# Side-chain replacements in a nanobody against a cyclic diguanosine monophosphate-binding protein

The target is a cyclic diguanosine monophosphate-binding protein from Anaerobiospirillum, and the starting design is a 116-residue nanobody (VHH). All structures and binding effects here are computed rather than measured.

Target sequence: MERRKYSRISLDLPGVLESEVQRKNYIVHVRDVSLKGAFVELANFEEDPHIFSGQRYTLVIQLQATTKIVMKMTCRHVSGKSLGLECNHVDPESISHLKRLVEMNIGRSDVLNRELNVLIKAQS

Starting design: QLQLVESGGGLVQAGGSLRLSCTASGSTSSMGWFRQGPGKEREFVAVIMVKTGTTYYVDSVKGRFTISRDNAKNTLYLQMNSLKSEDTAVYYCAAKPSRRILEEYWGKGTRVTVSS

Here is the predicted structure of the unmutated complex.
Amino acid sequence: MERRKYSRISLDLPGVLESEVQRKNYIVHVRDVSLKGAFVELANFEEDPHIFSGQRYTLVIQLQATTKIVMKMTCRHVSGKSLGLECNHVDPESISHLKRLVEMNIGRSDVLNRELNVLIKAQS
Amino acid sequence: QLQLVESGGGLVQAGGSLRLSCTASGSTSSMGWFRQGPGKEREFVAVIMVKTGTTYYVDSVKGRFTISRDNAKNTLYLQMNSLKSEDTAVYYCAAKPSRRILEEYWGKGTRVTVSS
Repeated sequence: MERRKYSRISLDLPGVLESEVQRKNYIVHVRDVSLKGAFVELANFEEDPHIFSGQRYTLVIQLQATTKIVMKMTCRHVSGKSLGLECNHVDPESISHLKRLVEMNIGRSDVLNRELNVLIKAQS
Repeated sequence: QLQLVESGGGLVQAGGSLRLSCTASGSTSSMGWFRQGPGKEREFVAVIMVKTGTTYYVDSVKGRFTISRDNAKNTLYLQMNSLKSEDTAVYYCAAKPSRRILEEYWGKGTRVTVSS
């Protein structure tokens, strides 16, 4: 089993999943995220979604007006309204923003810190 | 439960053509082709939106492959022209039913081998 080197945090942030092929955007709830991937849930399921396992997407998480995380993803798992996404590429600026996001969430909640400690122990 | 049955795979020489077919047992909102080559992850090839007829392709097959659908027969086609050795793969039909959830259905696949 591959050792995990990246913190994964549980959160509820809005995001946009952009289809590279279809030029369509899906509004999602980002349920967790790390440098290896993300778990997201469709926020609006009124349209016929053009989502299949194996398709590539860009996940955009807008943190502030000028700050965002942009991740190139492949959909690996689809269930109900949820997608398991594997990260193919993330640029250095987005890596820095993701690390800061994890740091801010660790310092904001005892529950979140407890969850991170469990993940750190599982990696040891 | 939506059932998908592919056919039309086989052995073909590079530069040749092949047409794959996939018949769906019920209503679909979109249908597509995916492929898995030796030692590779399954990748997207093409998709068609049943209602609008809009199509999308992966760049590596644009201009060579054409996805189409016969609504009366509920059958999806993939016309593959100018085949290359890198097109060798098991080709899977995939579909979403006319529903609001992300549920997807897959066929068992049909093997395409492109020889030099």

Numbering runs sequentially along each chain and follows no antibody scheme.

The binder's third hypervariable loop, CDR3, supplies much of the interface. Its L102 sits among target L42, F45, P49, I51, V78, G80, K81 and L83, with a backbone-to-backbone hydrogen bond to G80. Binder K96 rests against target I51 and F52 and hydrogen bonds to the I51 backbone. Binder E104 lies against target F52, S53 and V78 and hydrogen bonds to S53.

Around these, binder F34 and A94 meet target F52, and binder S29 hydrogen bonds to target D48. Binder F44, M49, Y56 and R100 touch target V21, H50, Q22 and F45, respectively. Each round makes one replacement in the baseline, meaning the best design so far.

## Round 1: K to R at position 96

K to R at position 96 is predicted to make a poorer binder than the baseline. The lysine hydrogen bonds to the backbone of target I51, whereas the arginine variant cannot be placed reliably on the target. Arginine keeps the positive charge, so its longer reach and broad, flat tip may be the difficulty. K96 stays.

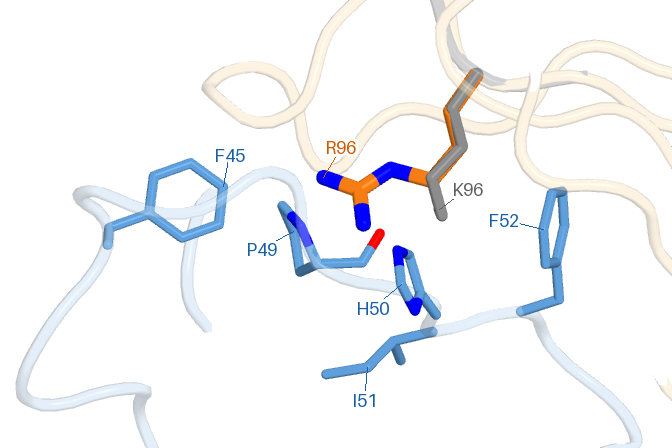
K to R at position 96, laid onto the baseline pose, with the old side chain gray, the new one orange and target F45, P49, H50, I51 and F52 blue. Each close-up shows one of several predicted models, with close polar atoms joined by dashes; some don't hold up in repeat predictions, and the text doesn't count them.

## Round 2: I to S at position 101

The variant with I to S at position 101 shows improved predicted binding. Both residues only graze target F45 and G80, so the contacts do not explain the gain. A small polar side chain may suit this loop position better than a branched hydrocarbon with little to pack against. S101 enters the baseline.

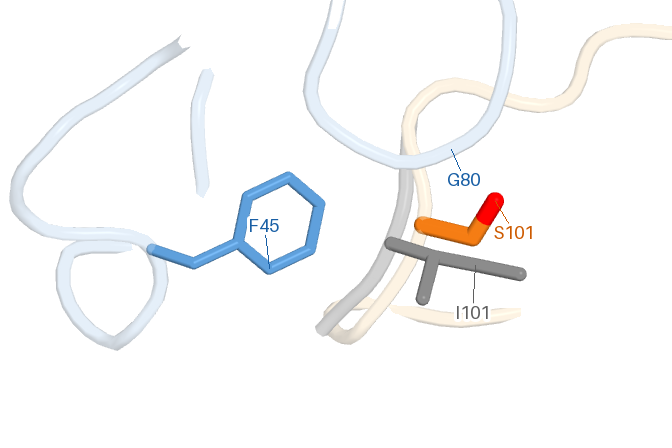
I to S at position 101, with target F45 and G80.

## Round 3: K to R at position 96, with S101 present

For K to R at position 96, now alongside S101, predicted affinity falls far below the baseline. Again, giving up the lysine that meets target I51 and F52 leaves no dependable model of the complex. The serine does not make arginine acceptable, and K96 remains.

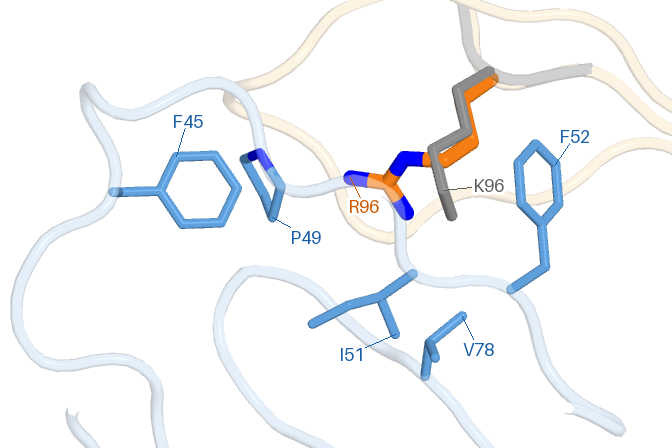
K to R at position 96, laid onto the baseline pose, with target F45, P49, I51, F52 and V78.

## Round 4: Y to T at position 56

Against the baseline, Y to T at position 56 wins on predicted affinity. The tyrosine lies against target Q22 and H50, while threonine only brushes target V21 and Q22. Since direct contact shrinks, one possible reading is that the ring fits awkwardly between these polar side chains and a smaller residue sits more easily. T56 is carried forward.

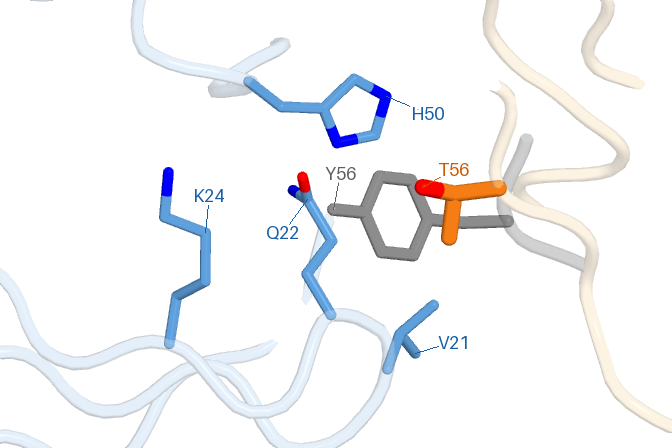
Y to T at position 56, with target V21, Q22, K24 and H50.

## Round 5: K to R at position 51

With K to R at position 51, the nanobody is expected to bind about as well as the baseline. Neither side chain holds a lasting contact with the target, and both are positive, so the interface has little to register. Binder K51 stays.

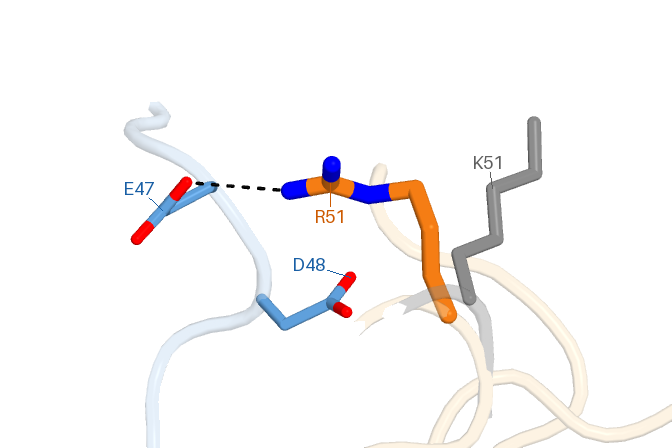
K to R at position 51, with target E47 and D48.

## Round 6: E to D at position 103

E to D at position 103 has a favorable computed effect on binding. Glutamate only skims target V78 and G80, but aspartate forms a hydrogen bond to the G80 backbone. The charge is unchanged and the side chain is one methylene shorter, which plausibly fits the residue more closely to this target loop. D103 joins the baseline.

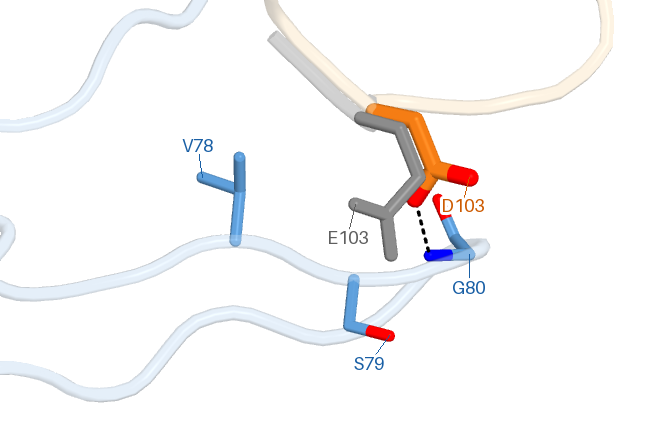
E to D at position 103, with target V78, S79 and G80.

## Round 7: S to V at position 101

S to V at position 101 is predicted to give a weaker binder than the baseline. Valine packs against target G80, which serine hardly reaches. It also restores a branched, nonpolar side chain like the original isoleucine, and that may cost more than the contact returns. S101 is retained.

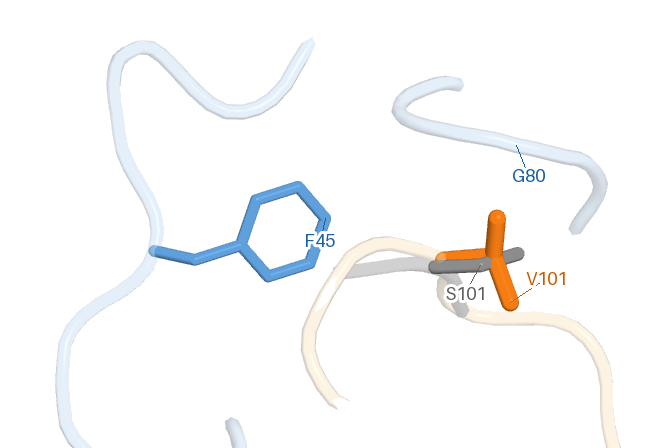
S to V at position 101, with target F45 and G80.

## Round 8: L to Y at position 102

The variant with L to Y at position 102 shows reduced predicted binding. Tyrosine keeps the backbone hydrogen bond with target G80, adds one to the target E46 backbone and reaches target D48. However, it gives up leucine's packing against target P49, V78 and L83.

Elsewhere, binder M49 trades target D48 and H50 for E47, and binder S30 and V47 pick up target P49. This suggests that the larger ring fits the hydrophobic pocket poorly and shifts the surrounding interface. L102 stays.

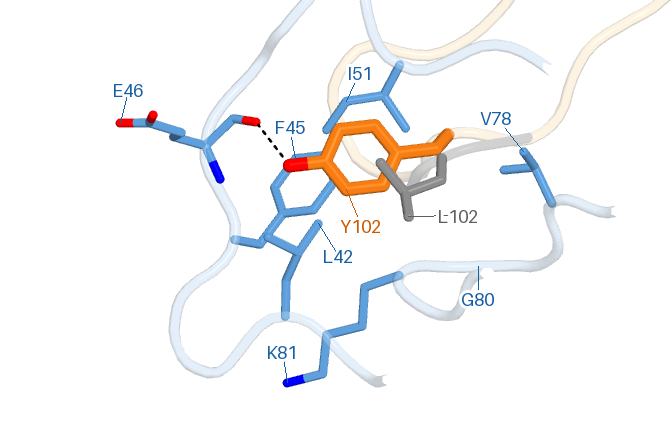
L to Y at position 102, with target L42, F45, E46, I51, V78, G80 and K81.

## Round 9: S to M at position 101

For S to M at position 101, modelled affinity falls relative to the baseline. Methionine makes fuller contact with target G80, and salt bridges appear between binder E41 and target R56 and between binder D59 and target R23. These additions do not account for the decline, though losing the small polar side chain might. S101 remains.

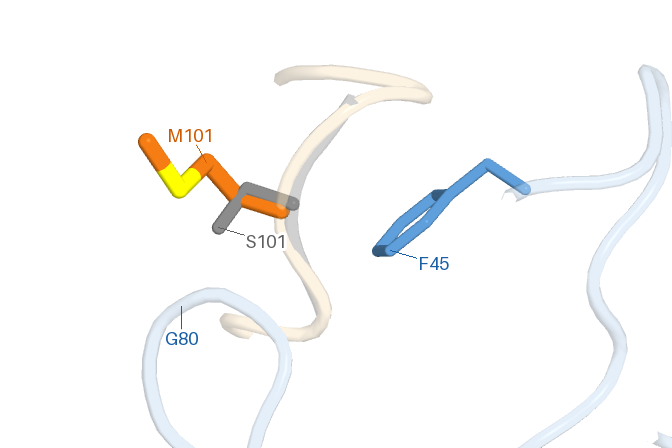
S to M at position 101, with target F45 and G80.

## Round 10: K to M at position 96

Against the baseline, K to M at position 96 loses heavily on predicted affinity. No trustworthy bound arrangement emerges. Methionine resembles lysine's hydrocarbon stem, but its side chain cannot donate a hydrogen bond to the backbone of target I51. Together with the arginine rounds, this suggests that the site needs both lysine's slim shape and its amino group. K96 is kept.

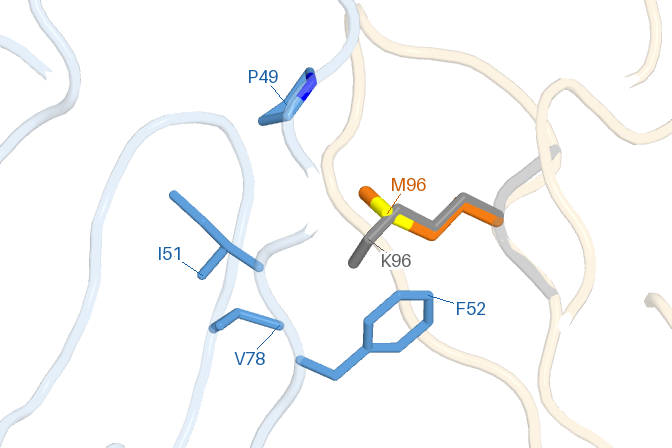
K to M at position 96, laid onto the baseline pose, with target P49, I51, F52 and V78.

## Round 11: L to F at position 102

With L to F at position 102, the nanobody is expected to bind far less tightly than the baseline. Leucine nestles among target L42, F45, I51, V78 and their neighbors, while the variant's placement is too uncertain to assign contacts. Phenylalanine is also hydrophobic, so the likely problem, as with tyrosine, is a rigid ring whose size and shape do not suit the pocket. L102 remains.

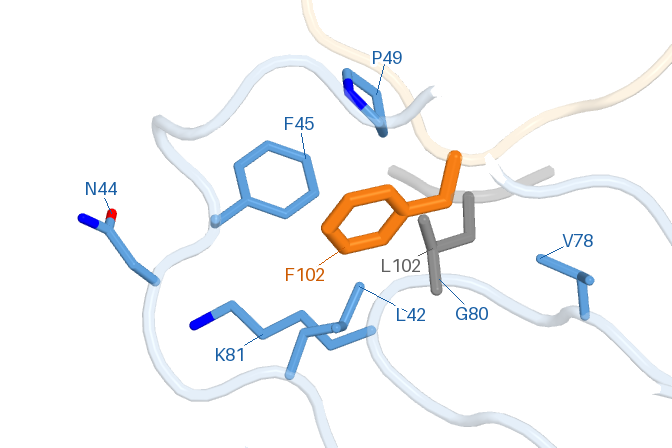
L to F at position 102, with target L42, N44, F45, P49, V78, G80 and K81.

## Round 12: M to V at position 49

M to V at position 49 has essentially no computed effect on binding. Methionine touches target D48 and H50, and the shorter valine reaches only D48. Contact with H50 from this position therefore seems dispensable. The baseline keeps M49.

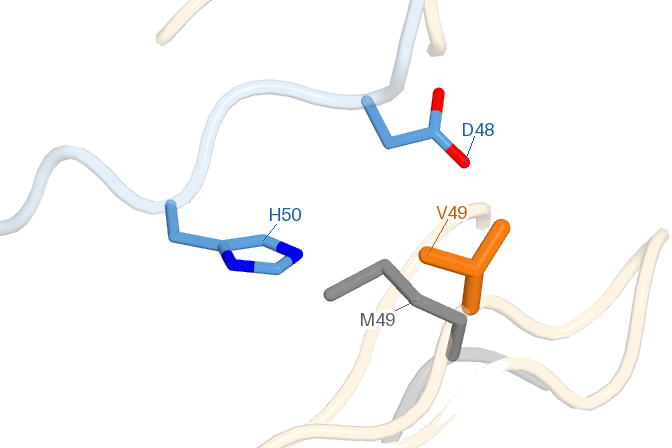
M to V at position 49, with target D48 and H50.

## Round 13: M to I at position 49

M to I at position 49 is predicted to leave the binder on par with the baseline. Isoleucine preserves contact with target D48 and H50. The two salt bridges seen in round 9 appear again, with no net benefit. This position seems to accept several nonpolar shapes, and M49 stays.

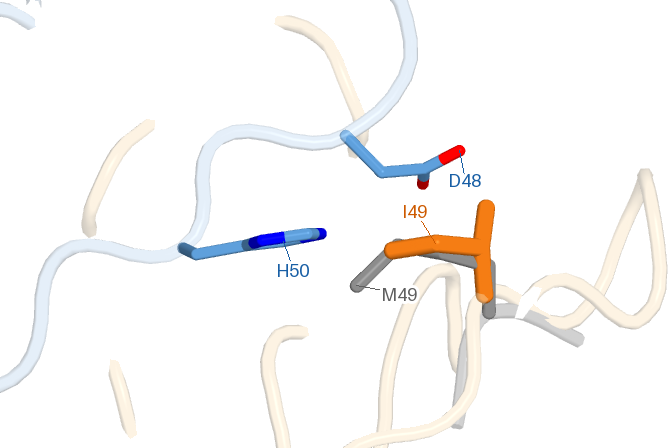
M to I at position 49, with target D48 and H50.

## Round 14: T to G at position 56

The variant with T to G at position 56 shows weaker predicted binding. In the current baseline, threonine rests against target Q22, whereas glycine holds no stable contact. Since threonine also outranks tyrosine, a modest side chain may be enough to touch the target and steady the backbone without crowding. T56 is retained.

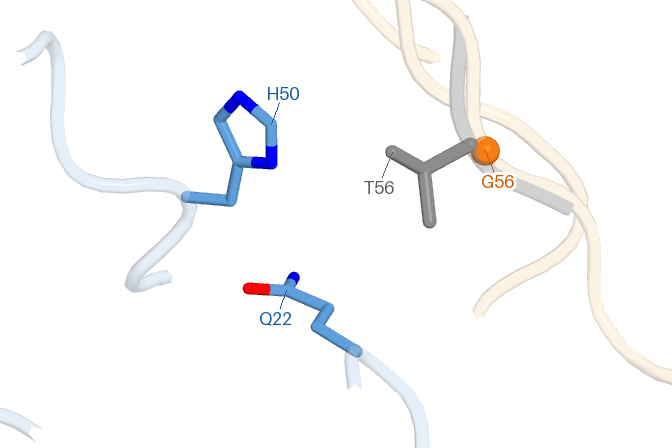
T to G at position 56, with target Q22 and H50.

## Round 15: S to G at position 101

For S to G at position 101, expected affinity drops below the baseline. Both residues only brush target F45 and G80, but binder L102 loses its contact with F45, while binder S29 gains a hydrogen bond to target D48. Glycine may loosen the loop that presents L102, so small size alone seems insufficient. S101 stays.

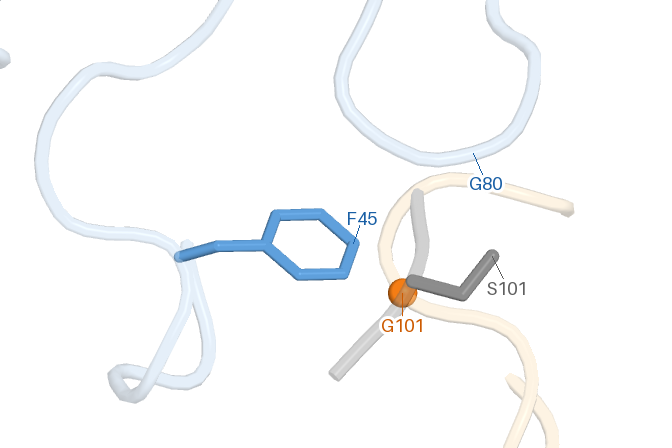
S to G at position 101, with target F45 and G80.

## Round 16: R to M at position 100

Against the baseline, R to M at position 100 ties on predicted affinity. Arginine now makes only glancing contact with target F45, and methionine packs against it. Neither the charge nor the added packing appears decisive, although their effects could cancel. R100 remains.

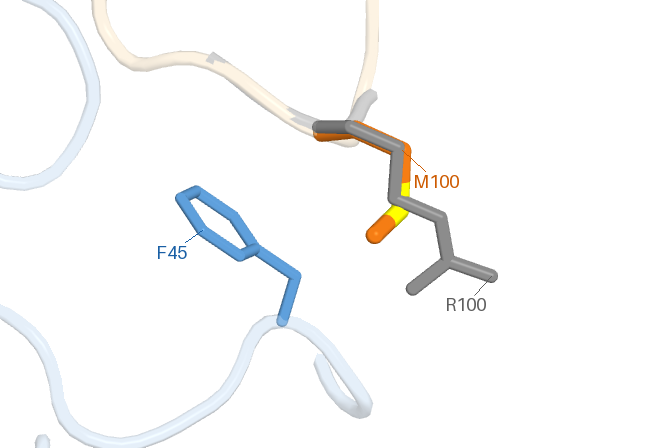
R to M at position 100, with target F45.

## Round 17: S to Y at position 101

With S to Y at position 101, the nanobody is predicted to bind less tightly than the baseline. Tyrosine leans on target G80, which serine only grazes, and binder R99 gains contact with target E47. A hydroxyl on a large ring apparently cannot stand in for one close to the backbone. S101 is kept.

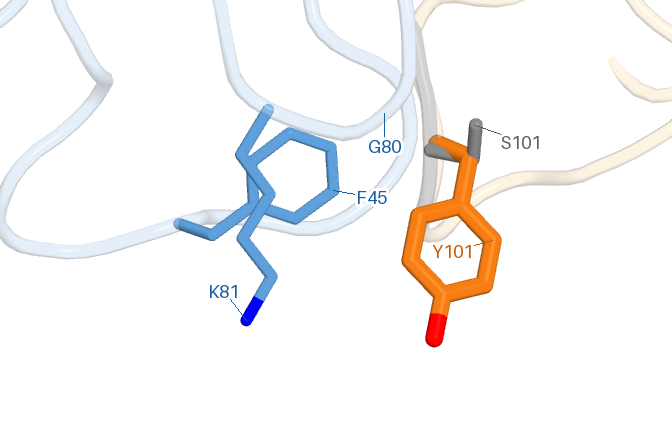
S to Y at position 101, with target F45, G80 and K81.

## Round 18: D to A at position 103

D to A at position 103 has a strongly unfavorable computed effect on binding. Aspartate hydrogen bonds to the backbone of target G80, while the alanine variant has no reliable placement on the target. The short acidic side chain may help hold this stretch of CDR3, including neighboring L102, in position. D103 stays.

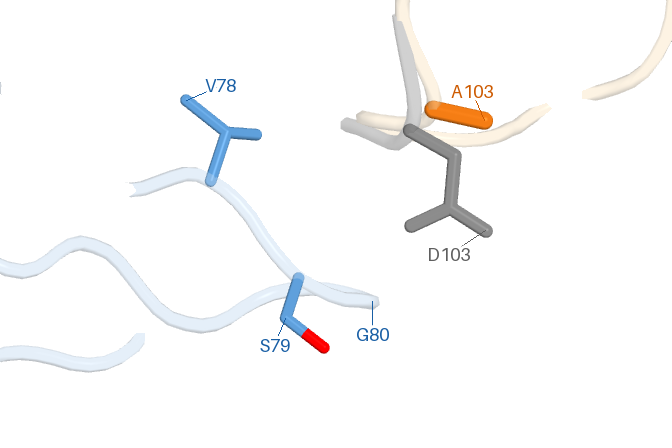
D to A at position 103, with target V78, S79 and G80.

## Round 19: S to I at position 30

S to I at position 30 is predicted to make a better binder than the baseline. Serine just reaches target F52, and isoleucine lightly touches both target P49 and F52. A hydrocarbon side chain may better match these nonpolar rings, though such faint contacts are only a partial explanation. I30 enters the baseline.

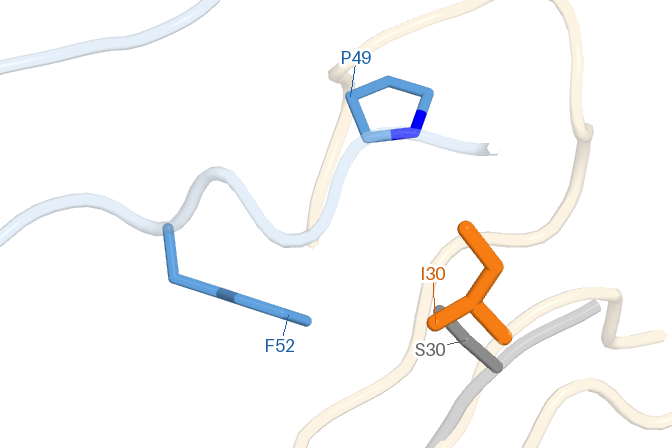
S to I at position 30, with target P49 and F52.

## The final design

The best design overall is the round 19 variant: QLQLVESGGGLVQAGGSLRLSCTASGSTSIMGWFRQGPGKEREFVAVIMVKTGTTTYVDSVKGRFTISRDNAKNTLYLQMNSLKSEDTAVYYCAAKPSRRSLDEYWGKGTRVTVSS

It combines S to I at position 30, Y to T at position 56, I to S at position 101 and E to D at position 103. It ranks far above the starting design in predicted binding, and its interface is modelled with confidence.

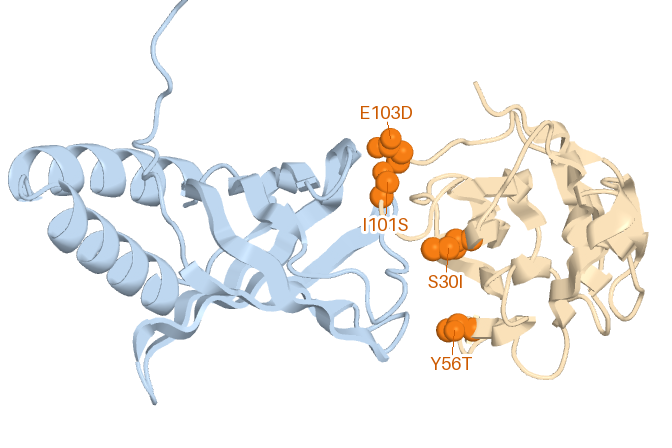
The whole final complex, with the target pale blue, the binder pale orange and the side chains that differ from the start as orange spheres.

## What this target wants from a binder

The predictions favor an interface centered on binder K96, L102 and D103. They favor lysine at 96 to bond with the target I51 backbone beside F52, leucine at 102 to fill the hydrophobic pocket, and aspartate at 103 to bond with the target G80 backbone. In the final model, binder F34, A94, E104 and W106 also surround target F52, E104 hydrogen bonds to target S53, and binder R99 forms a salt bridge with target D48. No replacement tests these supporting positions.

Around this center, the predictions favor small polar residues, serine at binder position 101 and threonine at 56, along with isoleucine over serine at 30. Binder positions 49, 51 and 100 tolerate the replacements tried.

The predictions disfavor arginine or methionine at 96, aromatic rings at 102, alanine or the longer glutamate at 103, and larger nonpolar or aromatic residues at 101. They also disfavor tyrosine at 56 and glycine at either 56 or 101. Across these variants, a side chain of suitable size and polarity is a better guide to predicted binding than added contact alone.